Fitting a minibinder to a SpoU methyltransferase surface

A surface that mixes arginines with small nonpolar residues and prolines poses a chemical problem: a binder must make up for the water it strips from charged groups while also fitting the uncharged surface between them. The site here belongs to a tRNA/rRNA methyltransferase SpoU type domain-containing protein from the Parcubacteria group, and the binder is a helical minibinder of 67 residues.

Target sequence: MLPGIKTGTPLICMSDIVVILHNIRSAHNVGSMFRTADAAGVRKIYLAGITPAPVDRLGRVREPFAKVALGAEGYVEWEKVCAAGPLLAALKRDHYKIFAVEQAKRAVPYYAASLGRRRGRAALVLGNEVRGLPAPVLRRADRILEIPMYGRKESLNVAVAFGIVLYHLRCAGIVHGTRAQKRS

Starting binder: MKKIDKTFKKLKKAASKAISDLQELVMDLGDDEDDQDEIMDEIEEFAEGVFEGIQSLKDELKKLAKQ

Co-folded model of the target and the binder:
């Protein structure tokens, strides 16, 4: 009766990744990140501070968001929060390892990050397009990840940086999970 | 103890709503992004303080209930 039953599902082994978009101004960037988050299997997006939701307060669709999200907001759970601090504290209590993406003195290259051998919980934090992440948010991070820059530009678009770091974390978790899998 | 939890859940929800409305108002007022960002930073610090205060008061009421 059940054709196509999949065995050894990777969902049992996949890391739980949530995303915090902190004070991001561009609805276009947010929409791009929703699409990327859906593709990477992000469980939930928190829209912190000024970060625009998919609709404005009058319920109107934000066109710059919609043009690039292509409906991803219907597949990825999301929630507006007014402040990052309490959210990050709650996530730490729930055993999420908090990764902030930023060029900072204590940053390490993103490819040095790992969720370890066990099913991991990761919270990935991205900040304002111009100002980045403020010190109070960085102090709450367990790790600060940077993307090494080899050219003349000082930074990447936040949606691009998000994709690079997110997929590193996702793929590292999948490799960890699949090695313990019993194959059929 | 359920009464305390219920009351503080409602308080947190109302505070969150009010602060979010304030953030939206700031984004509707003016068009200088630097001025908006400065005020939004202040609102976020204020919000963090509000929720810390709510939690502290909740903890105090729970201690009172155990007497």
């Amino acid at each position: 009766m059940l054709p196509g039953i999949k065995t050894g599902t990777p969902l049992i082994c996949m890391s739980d990744i949530v995303v915090i978009l902190h004070n991001i101004r561009s609805a276009h960037n947010v929409g791009s990140m929703f699409r990327t988050a859906d593709a990477a299997g992000v469980r939930k997006i928190y829209l912190a501070g000024i970060t625009p939701a998919p609709v404005d307060r009058l319920g109107r669709v934000r066109e710059p968001f919609a043009k690039v999200a292509l409906g991803a907001e219907g597949y990825v759970e999301w929630e507006k929060v007014c402040a990052a601090g309490p959210l990050l504290a709650a996530l730490k209590r729930d055993h999420y390892k908090i990764f902030a993406v930023e060029q900072a003195k204590r940053a390490v290259p993103y490819y040095a990050a790992s969720l370890g051998r066990r099913r991991g919980r990761a919270a990935l934090v991205l900040g304002n397009e111009v100002r980045g992440l403020p010190a109070p948010v960085l102090r709450r991070a367990d790790r600060i990840l940077e993307i090494p820059m080899y050219g003349r530009k000082e930074s990447l678009n936040v949606a691009v940086a998000f994709g690079i770091v997110l997929y590193h974390l996702r793929c590292a978790g999948i490799v960890h999970g699949t090695r313990a899998q019993k194959r059929s | 103890m359920k009464k305390i939890d219920k009351t503080f859940k409602k308080l947190k929800k109302a505070a969150s709503k009010a602060i979010s409305d304030l953030q939206e108002l700031v984004m509707d007022l003016g068009d200088d992004e630097d001025d908006q960002d400065e005020i939004m930073d202040e609102i976020e610090e204020f919000a963090e303080g509000v929720f810390e205060g709510i939690q502290s008061l909740k903890d105090e009421l729970k201690k009172l209930a155990k007497q």

All structures and outcomes here are computed, not measured, with each effect coming from a comparison of predicted interfaces. Each round alters the best design so far, called the template.

How does M40→F, in the binder's second helix, compare with the starting design?

Result: It is predicted to do better, and becomes the template. Both side chains rest against target I50, while binder Q23 loses its packing against target C82. The rigid ring may fit I50 better than flexible methionine does.

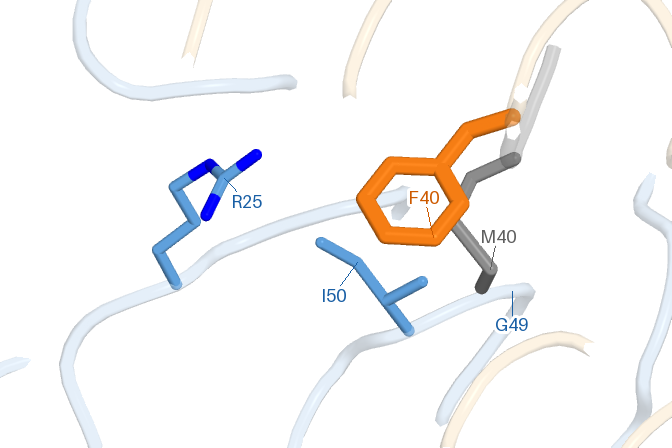
M40→F near target R25, G49 and I50, with the old side chain gray, the new one orange and target residues blue. Dashes in these pictures mark polar contacts in a single prediction; the text goes by what most predictions agree on, which may be fewer bonds.

Is it true that Q36→E with F40→L would leave binding unaffected?

Result: Yes, predicted binding is essentially unaffected, and the template stays. Binder position 36 trades a hydrogen bond to target R25 for a salt bridge, and leucine takes over the contact with target I50. Both roles survive, though opposing effects could be cancelling.

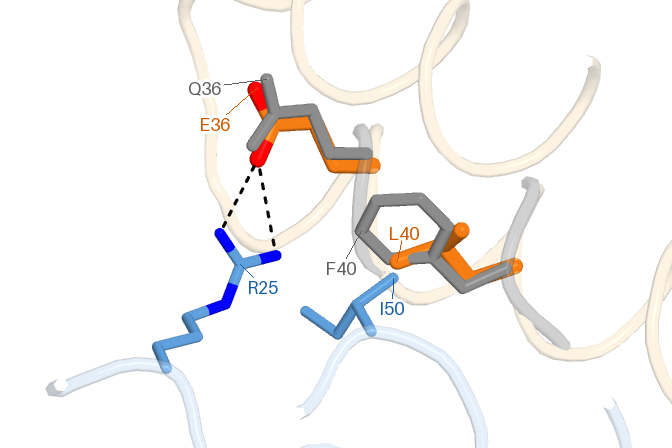
Q36→E and F40→L with target R25 and I50.

Does E44→Q, in the second helix, cost anything in binding?

Result: No, modelled binding holds, with no change of template. Glutamine loses the hydrogen bond to target H22, but still lies against H22 and A83 and bonds to the target backbone at A84, and now C82. A negative charge seems dispensable here.

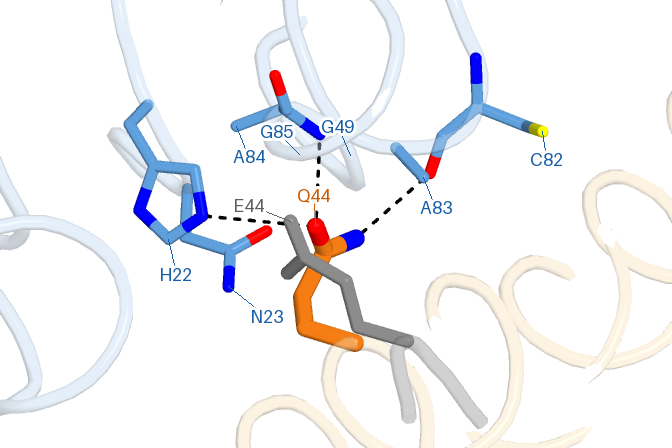
E44→Q among target H22, C82, A83 and A84.

Is A47→M, also in the second helix, likely to hurt the interaction?

Result: No, the predicted interaction stays about the same, and the template keeps alanine. Alanine only grazes target C82 and A83, whereas methionine settles against A83. New contacts appear elsewhere, but binder F51 leaves target C82, perhaps offsetting them.

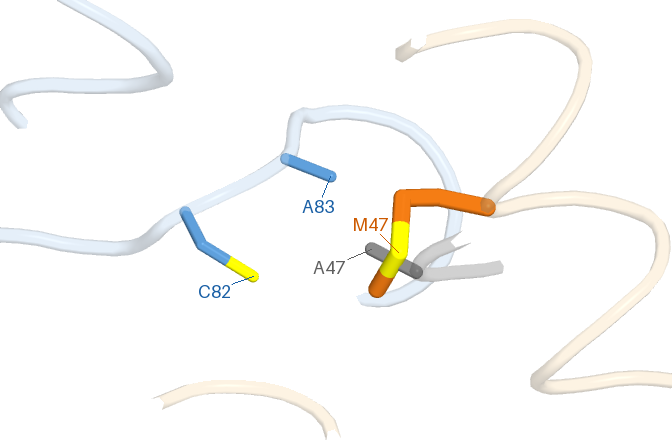
A47→M beside target C82 and A83.

How does Q36→I fare against the template?

Result: It is predicted to do far worse and is dropped. Isoleucine cannot supply glutamine's hydrogen bond to target R25, which may explain the loss. The binder can no longer be placed reliably, so its new contacts are unknown.

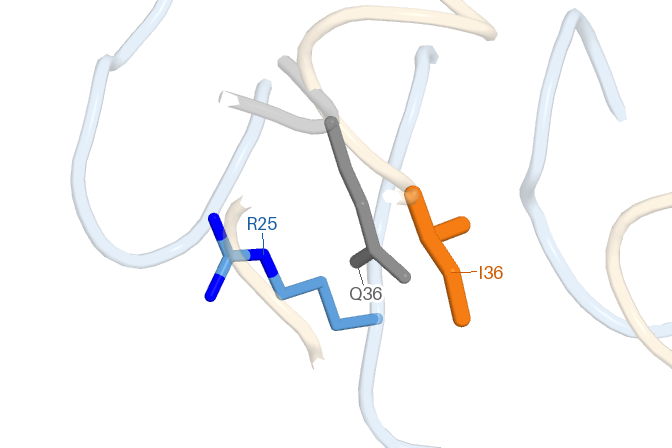
Q36→I beside target R25.

Would E44→R leave binding unaffected?

Result: No, computed binding drops sharply, and the template stands. Glutamate hydrogen-bonds to target H22 and the backbone of A84, whereas arginine yields no trustworthy complex. It is plausibly too long for this niche, and its side chain donates hydrogen bonds where an acceptor seems needed.

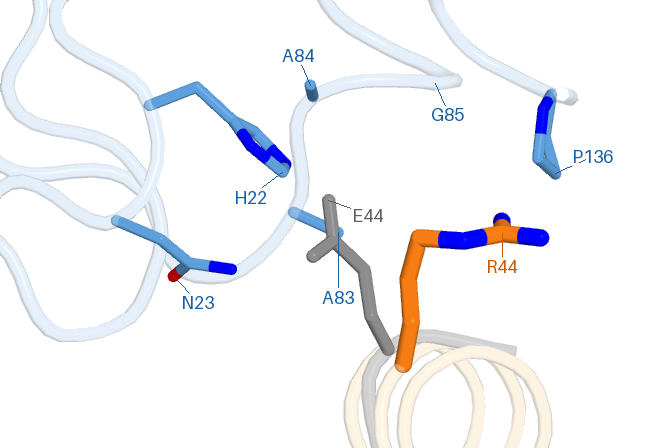
E44→R among target H22, A83, A84 and G85.

Does pairing F40→L with F51→V cost any binding?

Result: No cost is predicted, but neither is carried forward. Leucine maintains the contact with target I50. Valine, farther along the second helix, keeps target P86 but no longer reaches C82. Smaller nonpolar side chains appear adequate at both positions.

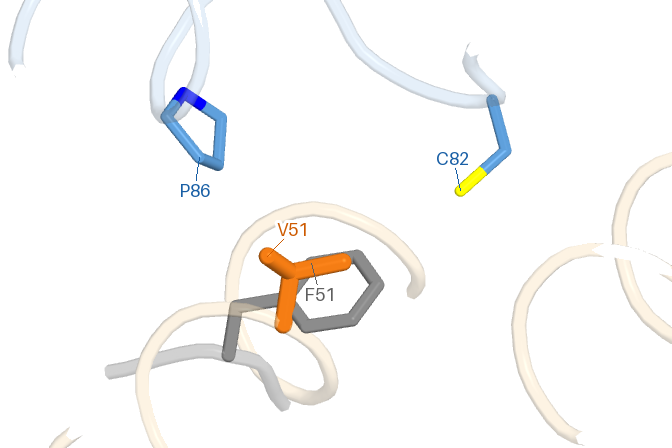
F51→V with target C82 and P86.

Is Q23→N together with D37→K likely to hurt the interaction?

Result: Yes, it is expected to hurt badly, and both are discarded. In the template, Q23 on the first helix touches target G49 and I50 and bonds to the backbone of C82, while binder D37 forms salt bridges with target R25 and R131. The variant has no dependable docked structure. Lysine may repel the arginines and asparagine may be too short, but their effects cannot be separated.

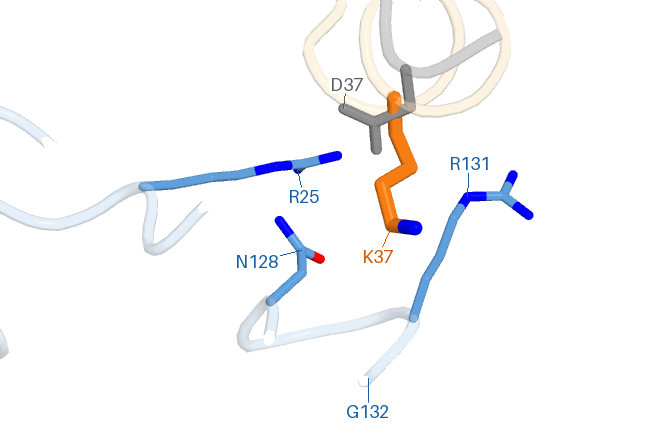
D37→K near target R25, N128 and R131.

How does D37→L compare with the template?

Result: It is predicted to underperform, so aspartate stays. Leucine lies against target N128 and R131 but cannot form the salt bridges to R25 and R131. Nonpolar contact seems a poor replacement for charge pairing here.

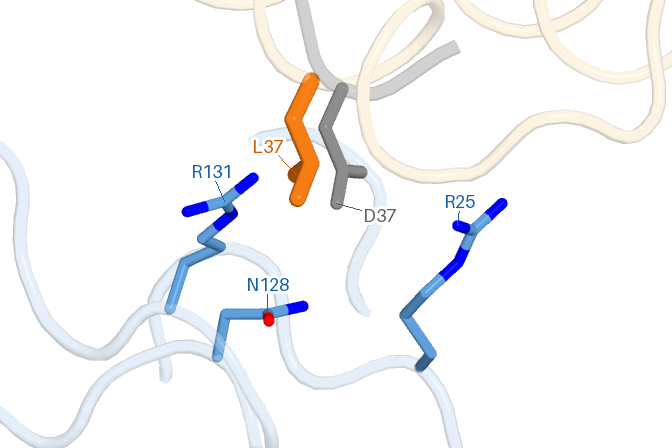
D37→L with target R25, N128 and R131.

Is it true that S16→M with E44→I would make no difference to binding?

Result: No, predicted binding falls steeply, and the pair is set aside. S16, on the first helix, only brushes target C82, while binder E44 makes hydrogen bonds that isoleucine cannot. Their loss is a plausible cause, but with two substitutions and no credible bound structure, methionine cannot be cleared.

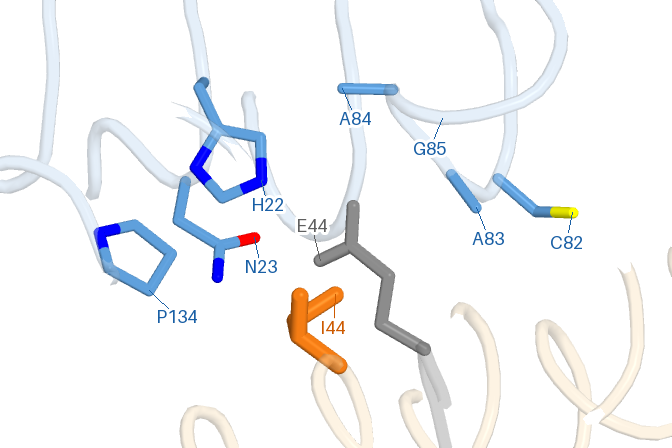
E44→I among target H22, A83, A84 and P134.

Does E38→R, in the second helix, cost anything in binding?

Result: No, it gains predicted binding and becomes the template. Glutamate hardly reaches target R131, whereas arginine lies against it. Binder D37 adds a hydrogen bond to target N128, and binder D41 and E44 gain contact with target P134 and A84, respectively. Arginines can stack despite their like charges, though the benefit may come from these neighbouring adjustments.

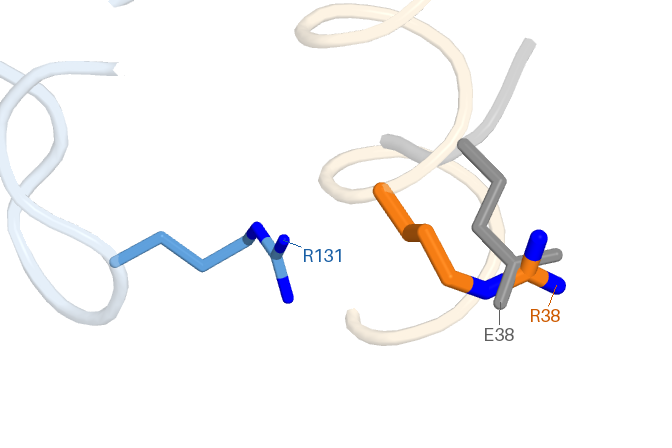
E38→R beside target R131.

Is E33→D, early in the second helix, likely to hurt?

Result: No, the modelled interaction is much the same, and E33 remains. Either acid touches target R25 and forms a salt bridge with it, so the difference in length seems unimportant.

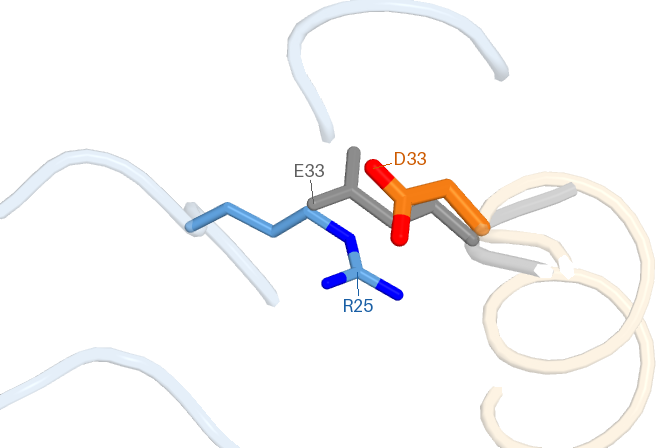
E33→D beside target R25.

How does E52→D measure up to the template?

Result: It is predicted to match it and is not adopted. Glutamate forms a salt bridge from the second helix to target R140, which the shorter aspartate only skims. That bridge apparently adds little in this setting.

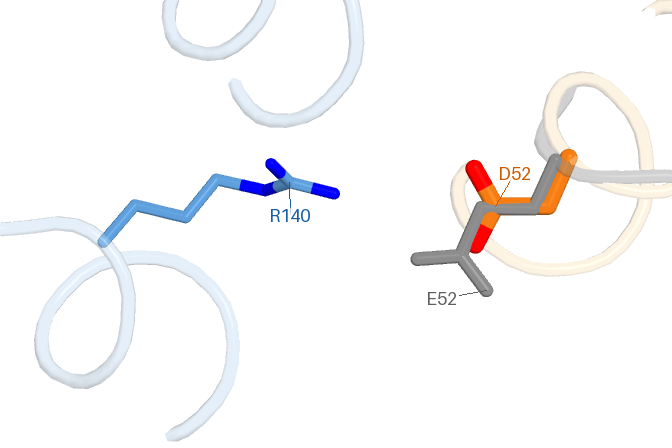
E52→D beside target R140.

Would binding be unaffected by F40→S?

Result: No, binding is expected to drop, so phenylalanine stays. Serine scarcely reaches target I50. Among other shifts, binder Q23 moves its packing from target I50 to C82, binder E24 loses a salt bridge to target R57, and binder D37 loses its bond to target N128. Covering I50 seems to take nonpolar bulk.

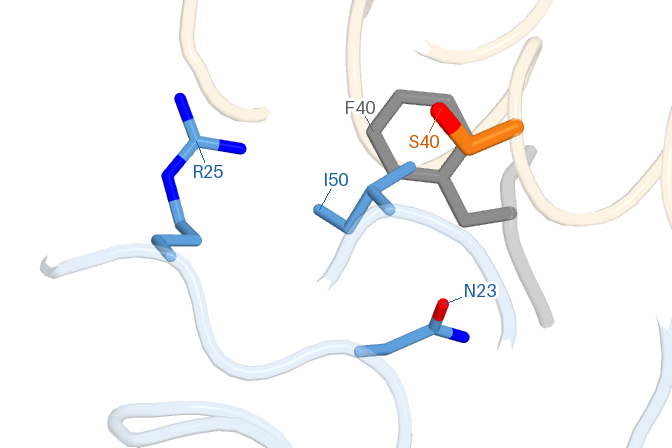
F40→S with target N23, R25 and I50.

Does combining E48→V with E52→D cost any binding?

Result: No, computed binding improves, and both enter the template. Binder position 48 gives up salt bridges to target R139 and R140 to sit against G85, whose lack of a side chain allows a close approach. Binder D52 retains the bridge to target R140, and binder E44 gains contact with target P134. Since E52→D alone changes little, valine probably drives the gain, although the two may cooperate.

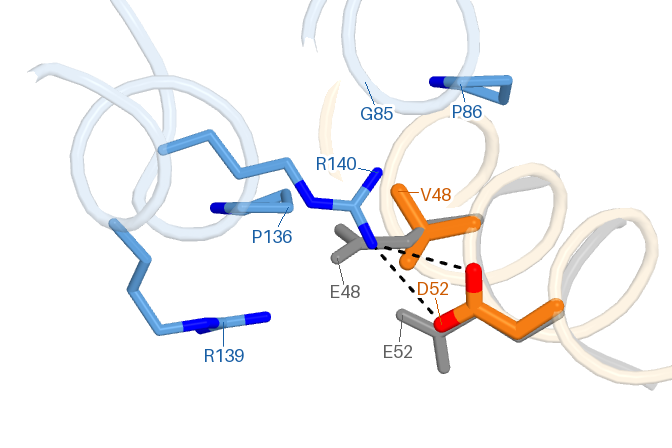
E48→V and E52→D near target G85, P86, R139 and R140.

On this new template, is E33→D likely to hurt the interaction?

Result: No, the prediction again stays level, and glutamate is retained. Aspartate preserves both the packing and the salt bridge with target R25.

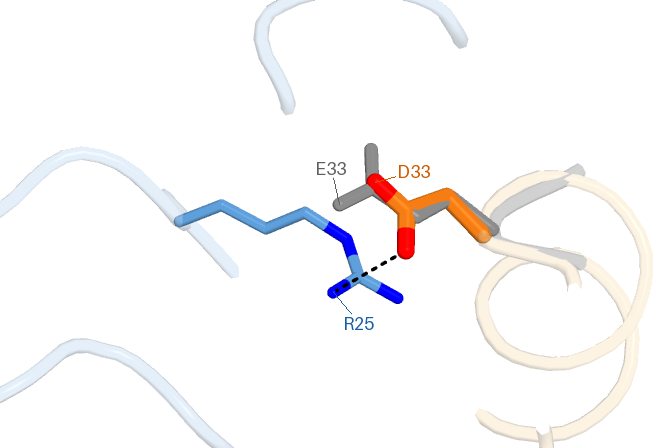
E33→D with target R25.

How does D37→Q with E44→A compare with the template?

Result: It is predicted to fall far behind and is rejected. Glutamine removes the charge that pairs binder D37 with target R25. Alanine removes the group through which binder E44 bonds to target H22 and the backbone of A84 and G85. No reliable complex emerges, and either loss, or both, could be responsible.

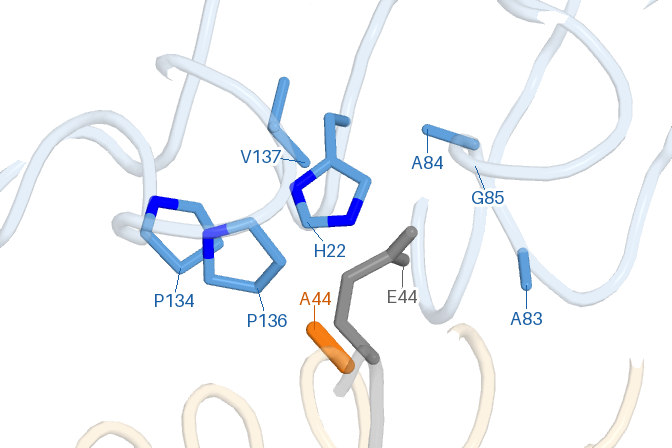
E44→A among target H22, A84, G85, P134 and V137.

Is it true that D21→S, in the first helix, would leave binding unaffected?

Result: Yes, predicted binding is essentially unchanged, and the template stands. Neither residue makes lasting contact with the target.

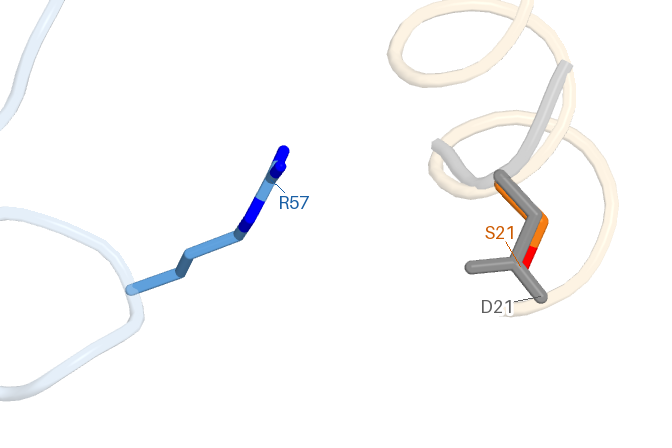
D21→S with target R57.

The best design overall carries E38→R, M40→F, E48→V and E52→D. It is predicted to bind far better than the starting binder, with a confidently modelled interface.

Final binder: MKKIDKTFKKLKKAASKAISDLQELVMDLGDDEDDQDRIFDEIEEFAVGVFDGIQSLKDELKKLAKQ

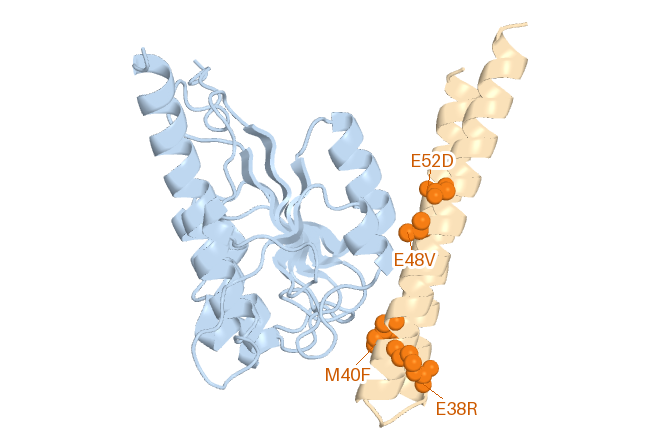
The whole final complex, with the target pale blue, the binder pale orange and side chains that differ from the start as orange spheres.

What does this target want from a binder? The predictions favor an interface carried mainly by the second helix, with binder S16, I19 and Q23 meeting target C82 from the first. Facing target R25 and R131, the best design has acids at 33, 37 and 41, a hydrogen-bonding side chain at 36 and arginine at 38, although that arginine is not among its steady contacts. Position 44 is best served by an acceptor, glutamate or glutamine, that reaches the target backbone around A84.

Between these polar contacts, the predictions favor a large nonpolar residue at 40 against target I50, valine at 48 against target G85 (tested only alongside aspartate at 52), and a nonpolar residue at 51 against target P86. They argue against isoleucine at 36, leucine at 37, serine at 40 and arginine at 44. Lysine or glutamine at 37 and isoleucine or alanine at 44 also look risky, though each is tested only as part of a pair.